# An antibody against a helical DUF1040 protein

A tyrosine is the only aromatic residue in this binding site, a helical surface where lysines, glutamates and an arginine mix with small and aliphatic side chains. The target is a DUF1040 family protein from Herbaspirillum sp. SJZ107, possibly just one domain of it, and the binder is an antibody Fv.

Target sequence: MPTMRDPARIDEVLKLLREVWTLEPDLRLGQLIYNAARISEPGLSDVFSIEDSSLYKGLARYLEQIQVDRSLKPTNE

Starting antibody: VH: EVQLQQSGAELVRPGASVKLSCTASGFTLSNYYMHWVKQRPEQGLEWIGRIYAADGDTRYAPKFQDKATITADTSSNTAYLQLSSLTSEDTAVYYCTRTLSKSVDIMAYWGQGTTLTVSS VL: DIQMTQTTSSLSASLGDRVTISCRASQDIDISVNWYQQKPDGTVKLLIYYADFVRSGVPSRFSGSGSGTDYSLTISNLEQEDIATYFCQQNDGSSSTFGGGTKVEIK

Here is the predicted structure of the unmutated complex.
């Protein structure tokens, strides 16, 4: 049976992408997507081939890493 | 820090209803999915359902559809689980959870649990 | 409905042992597997999400692996504080199912 991609995933991916990007607003969207793709697939040669589920997984880890990094930042120098 | 403080143990009779609470601190409840999970002593964990507190949108596991009602009060930063028509099968510990993020639906933060005992 | 099976309900191991806990899904779940630790006092913590991402703050001796229907949690060097029950969980966006749990005890 041919695999049809579920359209409901679009909103789920975009919500998470927006959440991550809101925390890293200085990144270009392409940089953000590439960074997330590399987290999920460290050997990735380009993002054209990444499945949406793998990118979503990478975005979730990216978000966690940002949150941890912010909680560990010193308050003063 | 994120914390979920659940209400105290309940001892109730069959046929009654009970409302368990889960008060959030360190975050605004309205922006997250909150889940409820049941654990009977001789059984594992069972997902009951979830709520998105901002709009009250809920989803339930089929076996809890007619048993459980999940609500949230954003002004008190509190989620609730109401269980109706109680039987001995409802004797369990009930956990509330918050997701990892506003978008990532993974049960990352857990309350301490509330013990419900249904006894004649 | 997807069922998650942990065939070993209880295991005993010595401090320092490598412990592997297995979880099998009734159908391919594409790495949508999380692992939880429940301490004897009832405290529950998320250890691993998406099969192999170790949650920040979780000791490095914990790792996850698997794909398709077969997944595992490994504790590389069992410590006293690792006495707990471990649950796998599948979440496919419409429902959530936990395995029956595997209790780890010290010999």
């Amino acid at each position: 049976m041919p695999t049809m991609r579920d359209p409901a995933r679009i909103d789920e991916v975009l919500k998470l992408l927006r959440e991550v990007w809101t925390l890293e607003p200085d990144l270009r969207l392409g940089q953000l997507i590439y960074n997330a793709a590399r987290i999920s697939e460290p050997g990735l040669s380009d993002v054209f081939s990444i499945e949406d589920s793998s990118l979503y997984k990478g975005l979730a880890r990216y978000l966690e890493q940002i949150q941890v990094d912010r909680s560990l930042k010193p308050t003063n120098e | 820090e994120v914390q979920l403080q659940q209400s105290g143990a309940e001892l109730v009779r069959p046929g009654a209803s009970v409302k368990l609470s889960c008060t959030a601190s360190g975050f605004t409840l309205s922006n997250y999915y909150m889940h409820w999970v049941k654990q009977r002593p001789e059984q594992g964990l069972e997902w009951i359902g979830r709520i998105y507190a901002a709009d009250g949108d809920t989803r339930y596991a089929p076996k809890f559809q007619d048993k459980a009602t999940i609500t949230a009060d954003t002004s008190s930063n509190t989620a609730y689980l109401q269980l109706s028509s109680l039987t001995s099968e409802d004797t369990a510990v009930y956990y509330c959870t918050r997701t990892l993020s506003k978008s990532v639906d993974i049960m990352a933060y857990w309350g301490q649990g509330t013990t419900l005992t249904v006894s004649s | 409905d997807i069922q998650m099976t942990q065939t070993t309900s209880s295991l005993s191991a010595s401090l320092g042992d490598r412990v592997t806990i297995s979880c099998r899904a009734s159908q391919d779940i594409d790495i949508s597997v999380n692992w939880y630790q429940q301490k004897p006092d009832g405290t529950v913590k998320l250890l691993i999400y998406y099969a192999d991402f170790v949650r920040s703050g979780v000791p490095s001796r914990f790792s996850g692996s698997g794909s398709g229907t077969d997944y595992s949690l490994t504790i590389s060097n069992l410590e006293q504080e690792d006495i707990a029950t471990y649950f796998c969980q599948q979440n496919d966006g419409s429902s959530s199912t936990f395995g029956g749990g595997t209790k780890v005890e010290i010999k």

Structures and outcomes here are computed rather than measured, with each mutation's effect inferred from how a model rates the interface.

Heavy-chain residues carry the prefix H:, light-chain residues carry L:, and unprefixed residues belong to the target. Numbering runs sequentially along each chain. Each mutant is built on and compared with the parent, meaning the best design so far.

## CDR-H3 and the light-chain loops

What follows from H:Leu100 to Ile and H:Ser103 to Asn in CDR-H3, with L:Asp30 to Tyr in CDR-L1?

Prediction: The mutant is a far poorer predicted binder, with no reliable pose. In the parent, H:Leu100 only grazes Gln67, but H:Ser103 nestles against Lys15 and Leu16 and hydrogen-bonds to Glu19 and the Lys15 backbone. Asn may be too bulky there, and Tyr may disrupt the bond from L:Asp30 to Ser53.

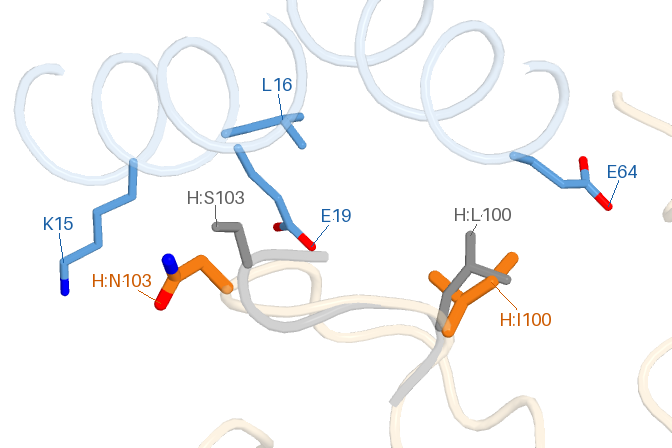
H:Ser103 to Asn and H:Leu100 to Ile near Lys15, Leu16, Glu19 and Glu64, with old side chains gray, new ones orange and target residues blue. Throughout, dashed lines are the polar contacts of just the one model drawn; the text goes by what most predictions agree on, which may be fewer bonds.

How does CDR-L2 respond to L:Asp52 to Trp and L:Phe53 to Leu?

Prediction: Computed affinity is much lower, and the model cannot place the antibody with confidence. Trp cannot form the salt bridge that L:Asp52 makes with Lys57. Leu lacks the flat ring that L:Phe53 lays against Lys57 and Arg61, so either change could be responsible.

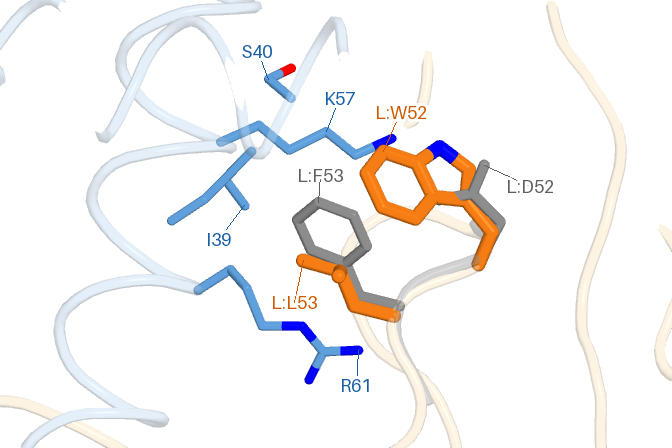
L:Phe53 to Leu and L:Asp52 to Trp beside Ile39, Ser40, Lys57 and Arg61.

What about H:Ser101 to Asn, paired with L:Ile31 to Leu?

Prediction: The pair underperforms badly in silico, leaving the pose uncertain. H:Ser101 hydrogen-bonds to Glu19 while touching Leu63, a geometry that the longer Asn may not reproduce. Leu also reshapes the surface that L:Ile31 presents to Lys57.

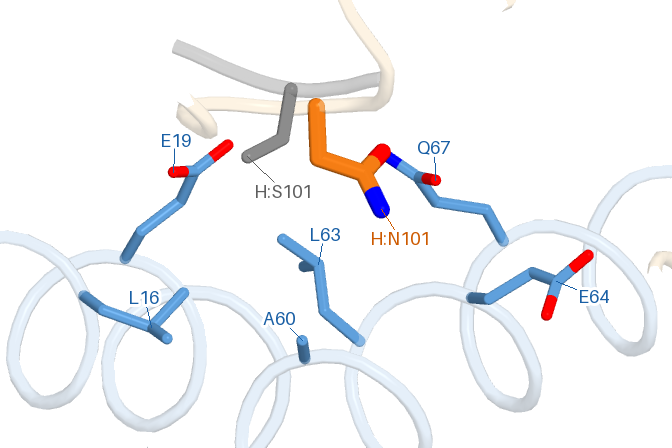
H:Ser101 to Asn near Glu19, Leu63 and Glu64.

What is the effect of H:Val104 to Ala in CDR-H3 and L:Val54 to Glu in CDR-L2?

Prediction: Modelled affinity is far lower, with no dependable complex. H:Val104 covers Leu16 and Ala60, and Ala would fill less of this nonpolar patch. L:Val54 bonds to Arg61 through its backbone, which Glu retains, so that contact offers no obvious explanation.

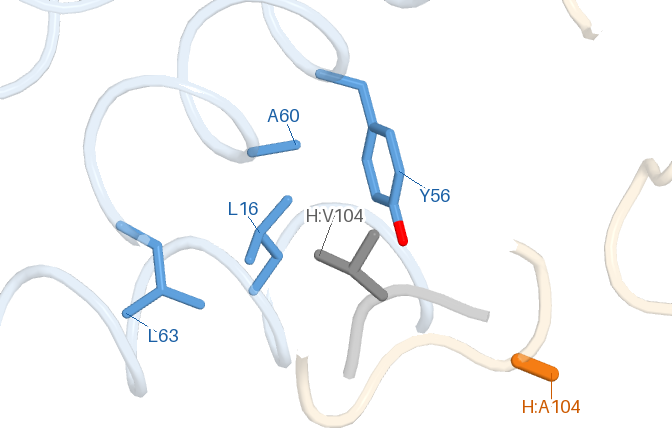
H:Val104 to Ala among Leu16, Tyr56, Ala60 and Leu63.

Now take H:Leu100 to Tyr, H:Ser101 to Tyr and L:Phe53 to Val. How do they fare together?

Prediction: They make a much poorer predicted binder, without a settled pose. A large ring replaces the small serine that bonds to Glu19, and another arrives next door. Meanwhile, Val offers Lys57 and Arg61 less surface than L:Phe53 does. The starting design remains the parent.

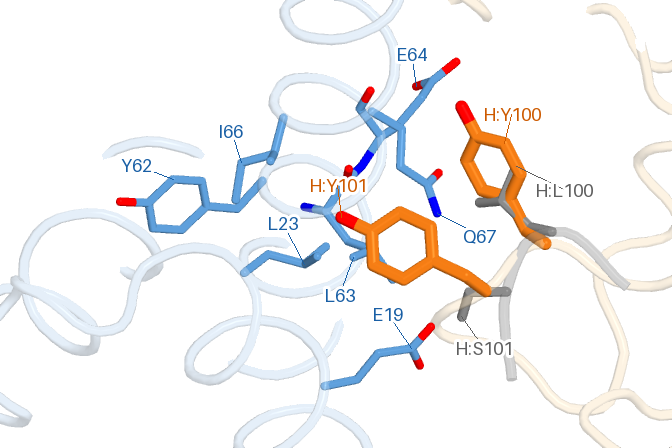
H:Ser101 to Tyr and H:Leu100 to Tyr near Glu19, Leu63, Glu64 and Gln67.

## Around Tyr56 and Ala60

What comes of H:Asp55 to Glu in CDR-H2, H:Thr99 to Ser in CDR-H3 and L:Tyr50 to Phe in CDR-L2?

Prediction: This mutant outperforms the parent in silico. Neither heavy-chain position has a lasting target contact, before or after. L:Tyr50 rests on Tyr56, Lys57 and Ala60, and Phe keeps the packing on Tyr56 and Lys57 without a hydroxyl to accommodate. Elsewhere, H:Tyr52 gains a hydrogen bond to Lys15. The credit cannot be divided, and all three mutations pass into the new parent.

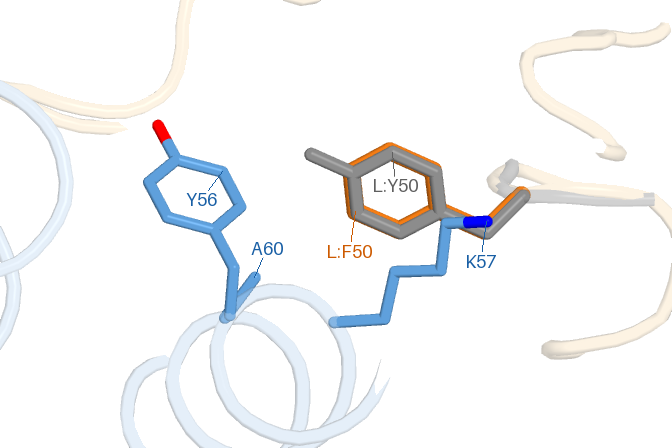
L:Tyr50 to Phe against Tyr56, Lys57 and Ala60.

Where do H:Val104 to Phe and L:Phe50 to His lead?

Prediction: They lead to far lower predicted affinity and an unreliable pose. Phe may overfill the space that H:Val104 occupies over Leu16 and Ala60. His puts a smaller, more polar ring where L:Phe50 meets Tyr56 and Lys57.

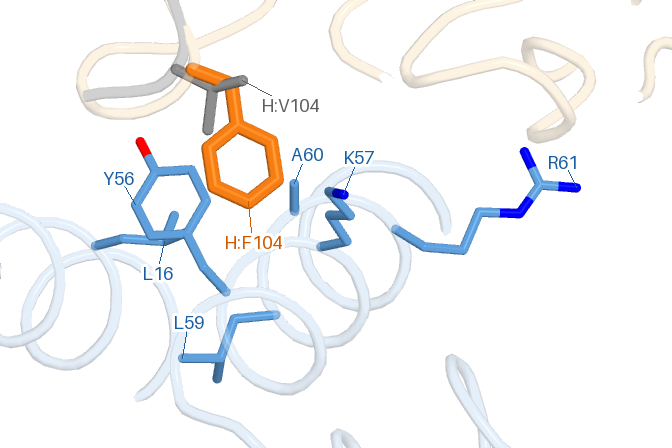
H:Val104 to Phe near Leu16, Tyr56, Lys57 and Ala60.

What happens with H:Ser103 to Gly and L:Ile31 to Tyr?

Prediction: The mutant heavily underperforms in silico, and its placement is uncertain. Gly removes the H:Ser103 hydroxyl from the hydrogen-bond network at Lys15 and Glu19, and may loosen the loop. Tyr could also crowd Lys57, which L:Ile31 touches.

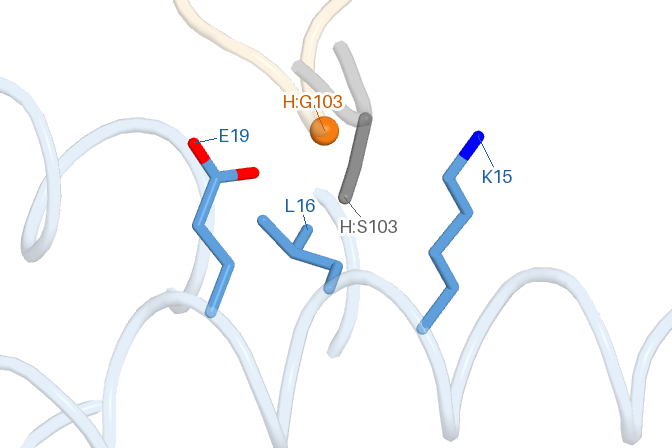
H:Ser103 to Gly beside Lys15, Leu16 and Glu19.

How about H:Val104 to Leu, with the framework mutation L:Tyr49 to Trp?

Prediction: Expected affinity is much lower, and no trustworthy pose emerges. Trp lacks the hydroxyl of L:Tyr49, which hydrogen-bonds to Arg61 and Glu64. Ala, Phe and Leu have now each replaced H:Val104 in a poorer mutant. That suggests a close fit on Leu16 and Ala60, although none was tested alone.

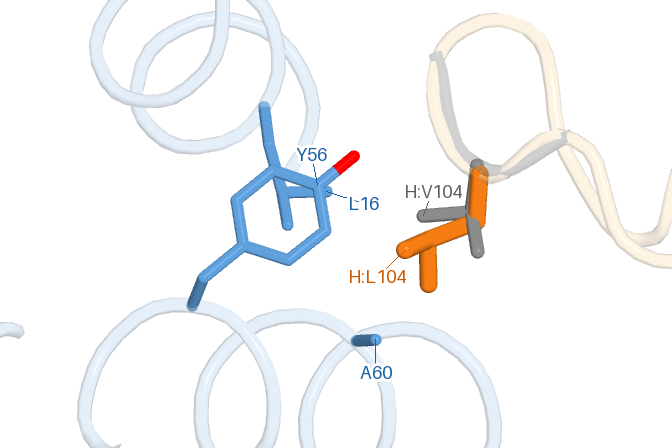
H:Val104 to Leu near Leu16, Tyr56 and Ala60.

## The helix bearing Lys57, Arg61 and Glu64

What do H:Ser30 to Lys in CDR-H1 and H:Leu100 to Phe in CDR-H3 bring?

Prediction: The result is a better predicted binder. Where H:Leu100 only brushes Gln67, Phe packs against Glu64, plausibly because its ring reaches further. Position H:30 makes no persistent contact as Ser or Lys. L:Phe53 gains a contact with Ser40, while H:Tyr52 loses its bond to Lys15.

The new packing is a reasonable explanation, though not an isolated one. The earlier Ile and Tyr at H:100 came with changes to the Glu19-binding serines, so they say little about this position. Both mutations are carried forward.

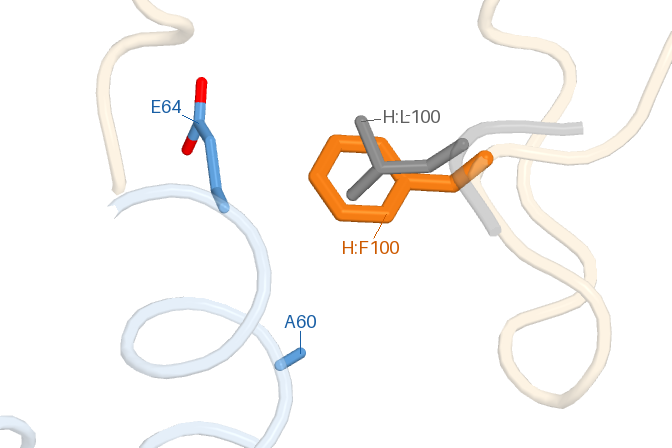
H:Leu100 to Phe next to Ala60 and Glu64.

How does this parent take L:Ile31 to Gly and L:Phe50 to Tyr?

Prediction: Computed affinity is far lower, and the pose becomes unreliable. L:Phe50 now lies on Tyr56, Lys57 and Ala60, with a backbone hydrogen bond to Lys57. A restored hydroxyl might disturb that fit, while Gly gives up the packing of L:Ile31 on Lys57. This mutant alone cannot separate the two effects.

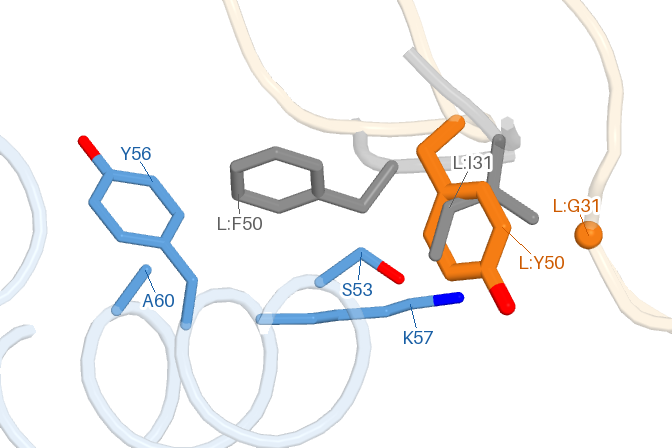
L:Phe50 to Tyr and L:Ile31 to Gly near Ser53, Tyr56, Lys57 and Ala60.

What results from H:Lys102 to Arg in CDR-H3, plus L:Phe53 to His?

Prediction: The mutant is a far poorer predicted binder that the model cannot position reliably. H:Lys102 hardly reaches Glu19 in this parent, and Arg keeps its charge. The likelier cause is His, which is smaller and more polar than the L:Phe53 ring spanning Ser40, Lys57 and Arg61.

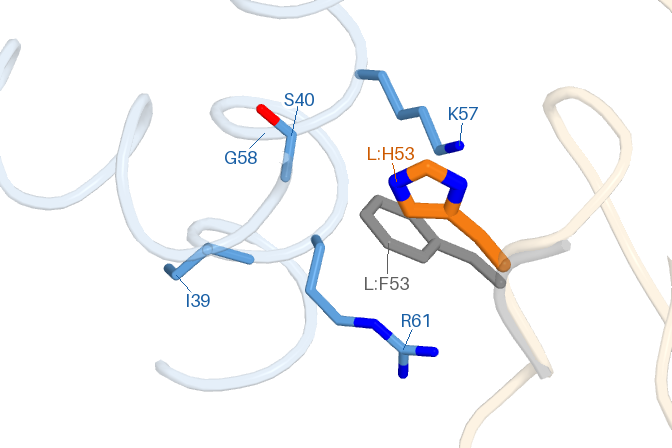
L:Phe53 to His beside Ile39, Ser40, Lys57 and Arg61.

What if the mutations are L:Asp30 to Tyr and L:Phe53 to Tyr?

Prediction: The design greatly underperforms in silico, with no convincing pose. The bond from L:Asp30 to Ser53 is again at risk. At L:53, Leu, Val, His and Tyr have all appeared in poorer mutants, hinting that this spot suits a plain nonpolar aromatic ring.

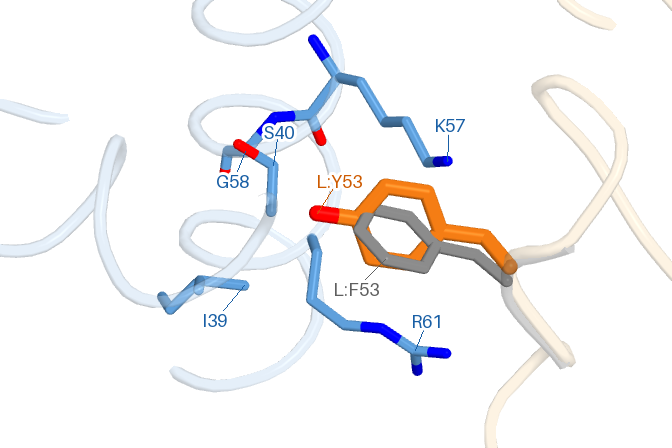
L:Phe53 to Tyr near Ile39, Ser40, Lys57 and Arg61.

What is the effect of H:Glu55 to Asp and H:Asp57 to Glu in CDR-H2, with L:Phe50 to Tyr?

Prediction: Modelled affinity is much lower, and the complex is uncertain. Both heavy-chain swaps preserve charge at positions without steady target contacts. Suspicion therefore falls on the hydroxyl added at L:50, beside Tyr56, Lys57 and Ala60.

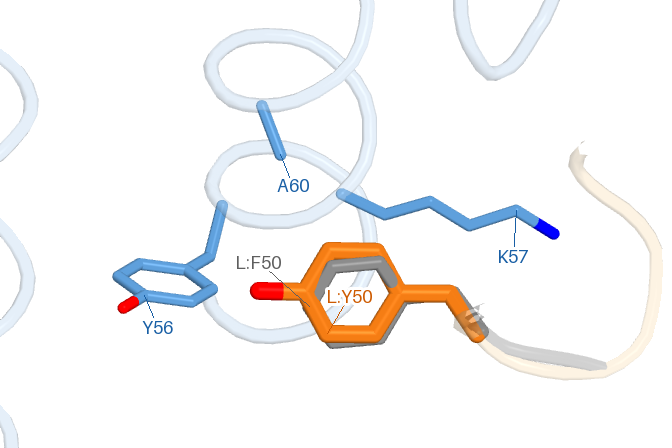
L:Phe50 to Tyr against Tyr56, Lys57 and Ala60.

How does L:Phe50 to Tyr fare alongside L:Asp52 to Glu?

Prediction: Together they give a much poorer predicted binder, lacking a dependable pose. Glu keeps the charge that L:Asp52 pairs with Lys57, but holds it further out. The extra length may matter, or the neighbouring Tyr may account for the whole decline.

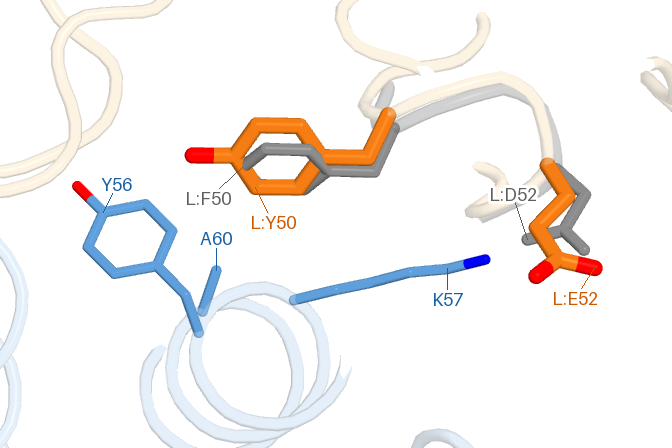
L:Phe50 to Tyr and L:Asp52 to Glu near Tyr56, Lys57 and Ala60.

And what of H:Lys30 to Thr with L:Phe50 to Tyr?

Prediction: Predicted affinity is again far lower, with the pose unresolved. H:Lys30 has no stable target contact, and Tyr at L:50 is common to four poorer mutants of this parent. The starting design does adopt a defined pose with that Tyr, so the apparent preference for Phe may depend on the surrounding sequence.

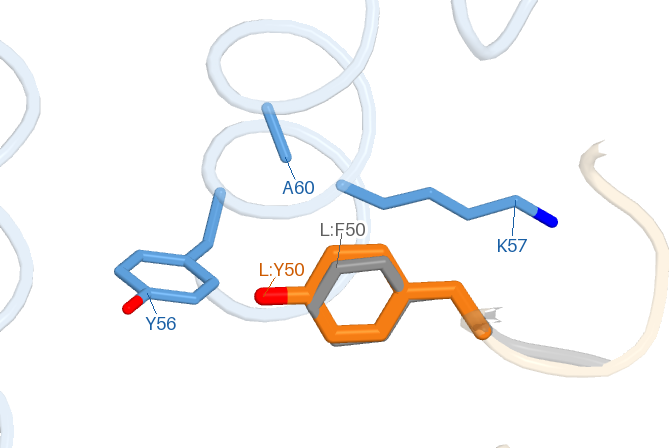
L:Phe50 to Tyr beside Tyr56, Lys57 and Ala60.

## CDR-L1 and the Lys15 side

What happens when L:Ile31 to Gly is combined with L:Ser32 to Asp?

Prediction: The mutant outperforms its parent in silico. Gly only skims Lys57, where Ile packs against it, and L:32 has no steady contact as Ser or Asp. However, the L:Asp30 backbone now hydrogen-bonds to Lys57, while the L:Asp52 salt bridge disappears. H:Tyr52 and the H:Lys102 backbone both gain bonds to Lys15.

Gly may let the loop settle differently, and the added negative charge may suit nearby Lys57. Since Gly is tolerated here, its earlier poor showing points further toward the accompanying Tyr at L:50. Both mutations join the parent.

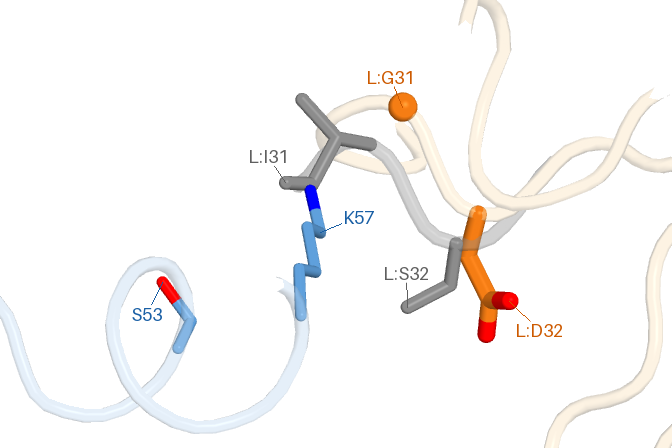
L:Ile31 to Gly and L:Ser32 to Asp near Ser53 and Lys57.

What follows from H:Tyr52 to Ile, H:Ser103 to Arg and L:Ser56 to Gly?

Prediction: The mutant is a far poorer predicted binder, with no credible pose. Ile cannot make the H:Tyr52 bond to Lys15, and Arg puts a long positive side chain beside that lysine, where little H:Ser103 fits. Gly trims L:Ser56, which touches Glu64 and bonds to it through the backbone.

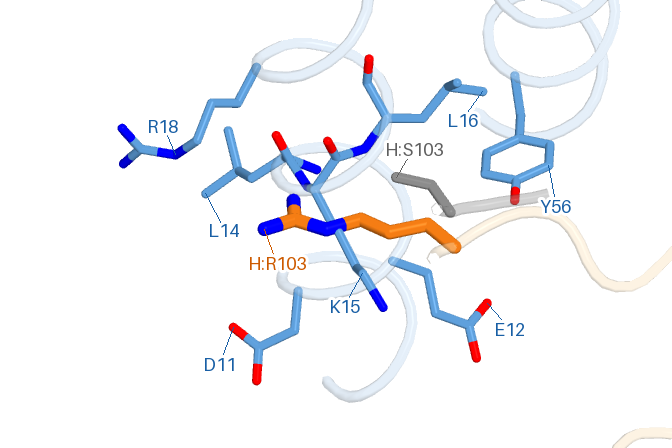
H:Ser103 to Arg near Glu12, Lys15, Leu16 and Tyr56.

## The whole interface

The best design combines H:Ser30 to Lys, H:Asp55 to Glu, H:Thr99 to Ser, H:Leu100 to Phe, L:Ile31 to Gly, L:Ser32 to Asp and L:Tyr50 to Phe. It far outperforms the starting antibody in silico, and its interface is predicted with confidence.

Final antibody: VH: EVQLQQSGAELVRPGASVKLSCTASGFTLKNYYMHWVKQRPEQGLEWIGRIYAAEGDTRYAPKFQDKATITADTSSNTAYLQLSSLTSEDTAVYYCTRSFSKSVDIMAYWGQGTTLTVSS VL: DIQMTQTTSSLSASLGDRVTISCRASQDIDGDVNWYQQKPDGTVKLLIYFADFVRSGVPSRFSGSGSGTDYSLTISNLEQEDIATYFCQQNDGSSSTFGGGTKVEIK

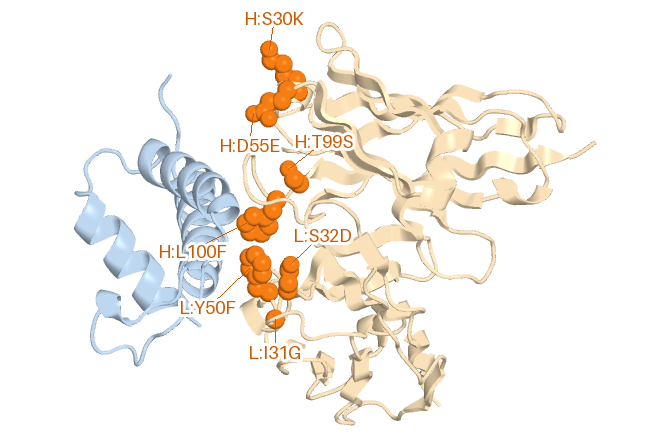
The final complex, with the target pale blue, the antibody pale orange and the side chains that differ from the start shown as orange spheres.

What does this target want? Every mutant combines changes, so preferences at single positions remain inferences. Around Lys15, Leu16 and Glu19, the predictions favor small hydroxyl side chains at H:101 and H:103, supported by backbone bonds from H:Lys102 and by H:Tyr33 and H:Tyr52 bonding to Lys15. The Leu16 and Ala60 patch suits a compact, branched valine at H:104.

Along the helix from Tyr56 to Glu64, they favor phenylalanines at L:50, L:53 and H:100. L:Tyr49 supplies hydrogen bonds to Arg61 and Glu64, helped by the backbones of L:Val54 and L:Ser56. Near Ser53 and Lys57, the favored CDR-L1 has Asp, Gly and Asp at L:30 to L:32, and the L:Asp52 salt bridge appears dispensable.

The predictions argue against enlarging either CDR-H3 serine, stripping the hydroxyl from H:103, resizing H:Val104, replacing L:Asp30 with a bulky ring, or putting polar rings at L:50 and L:53.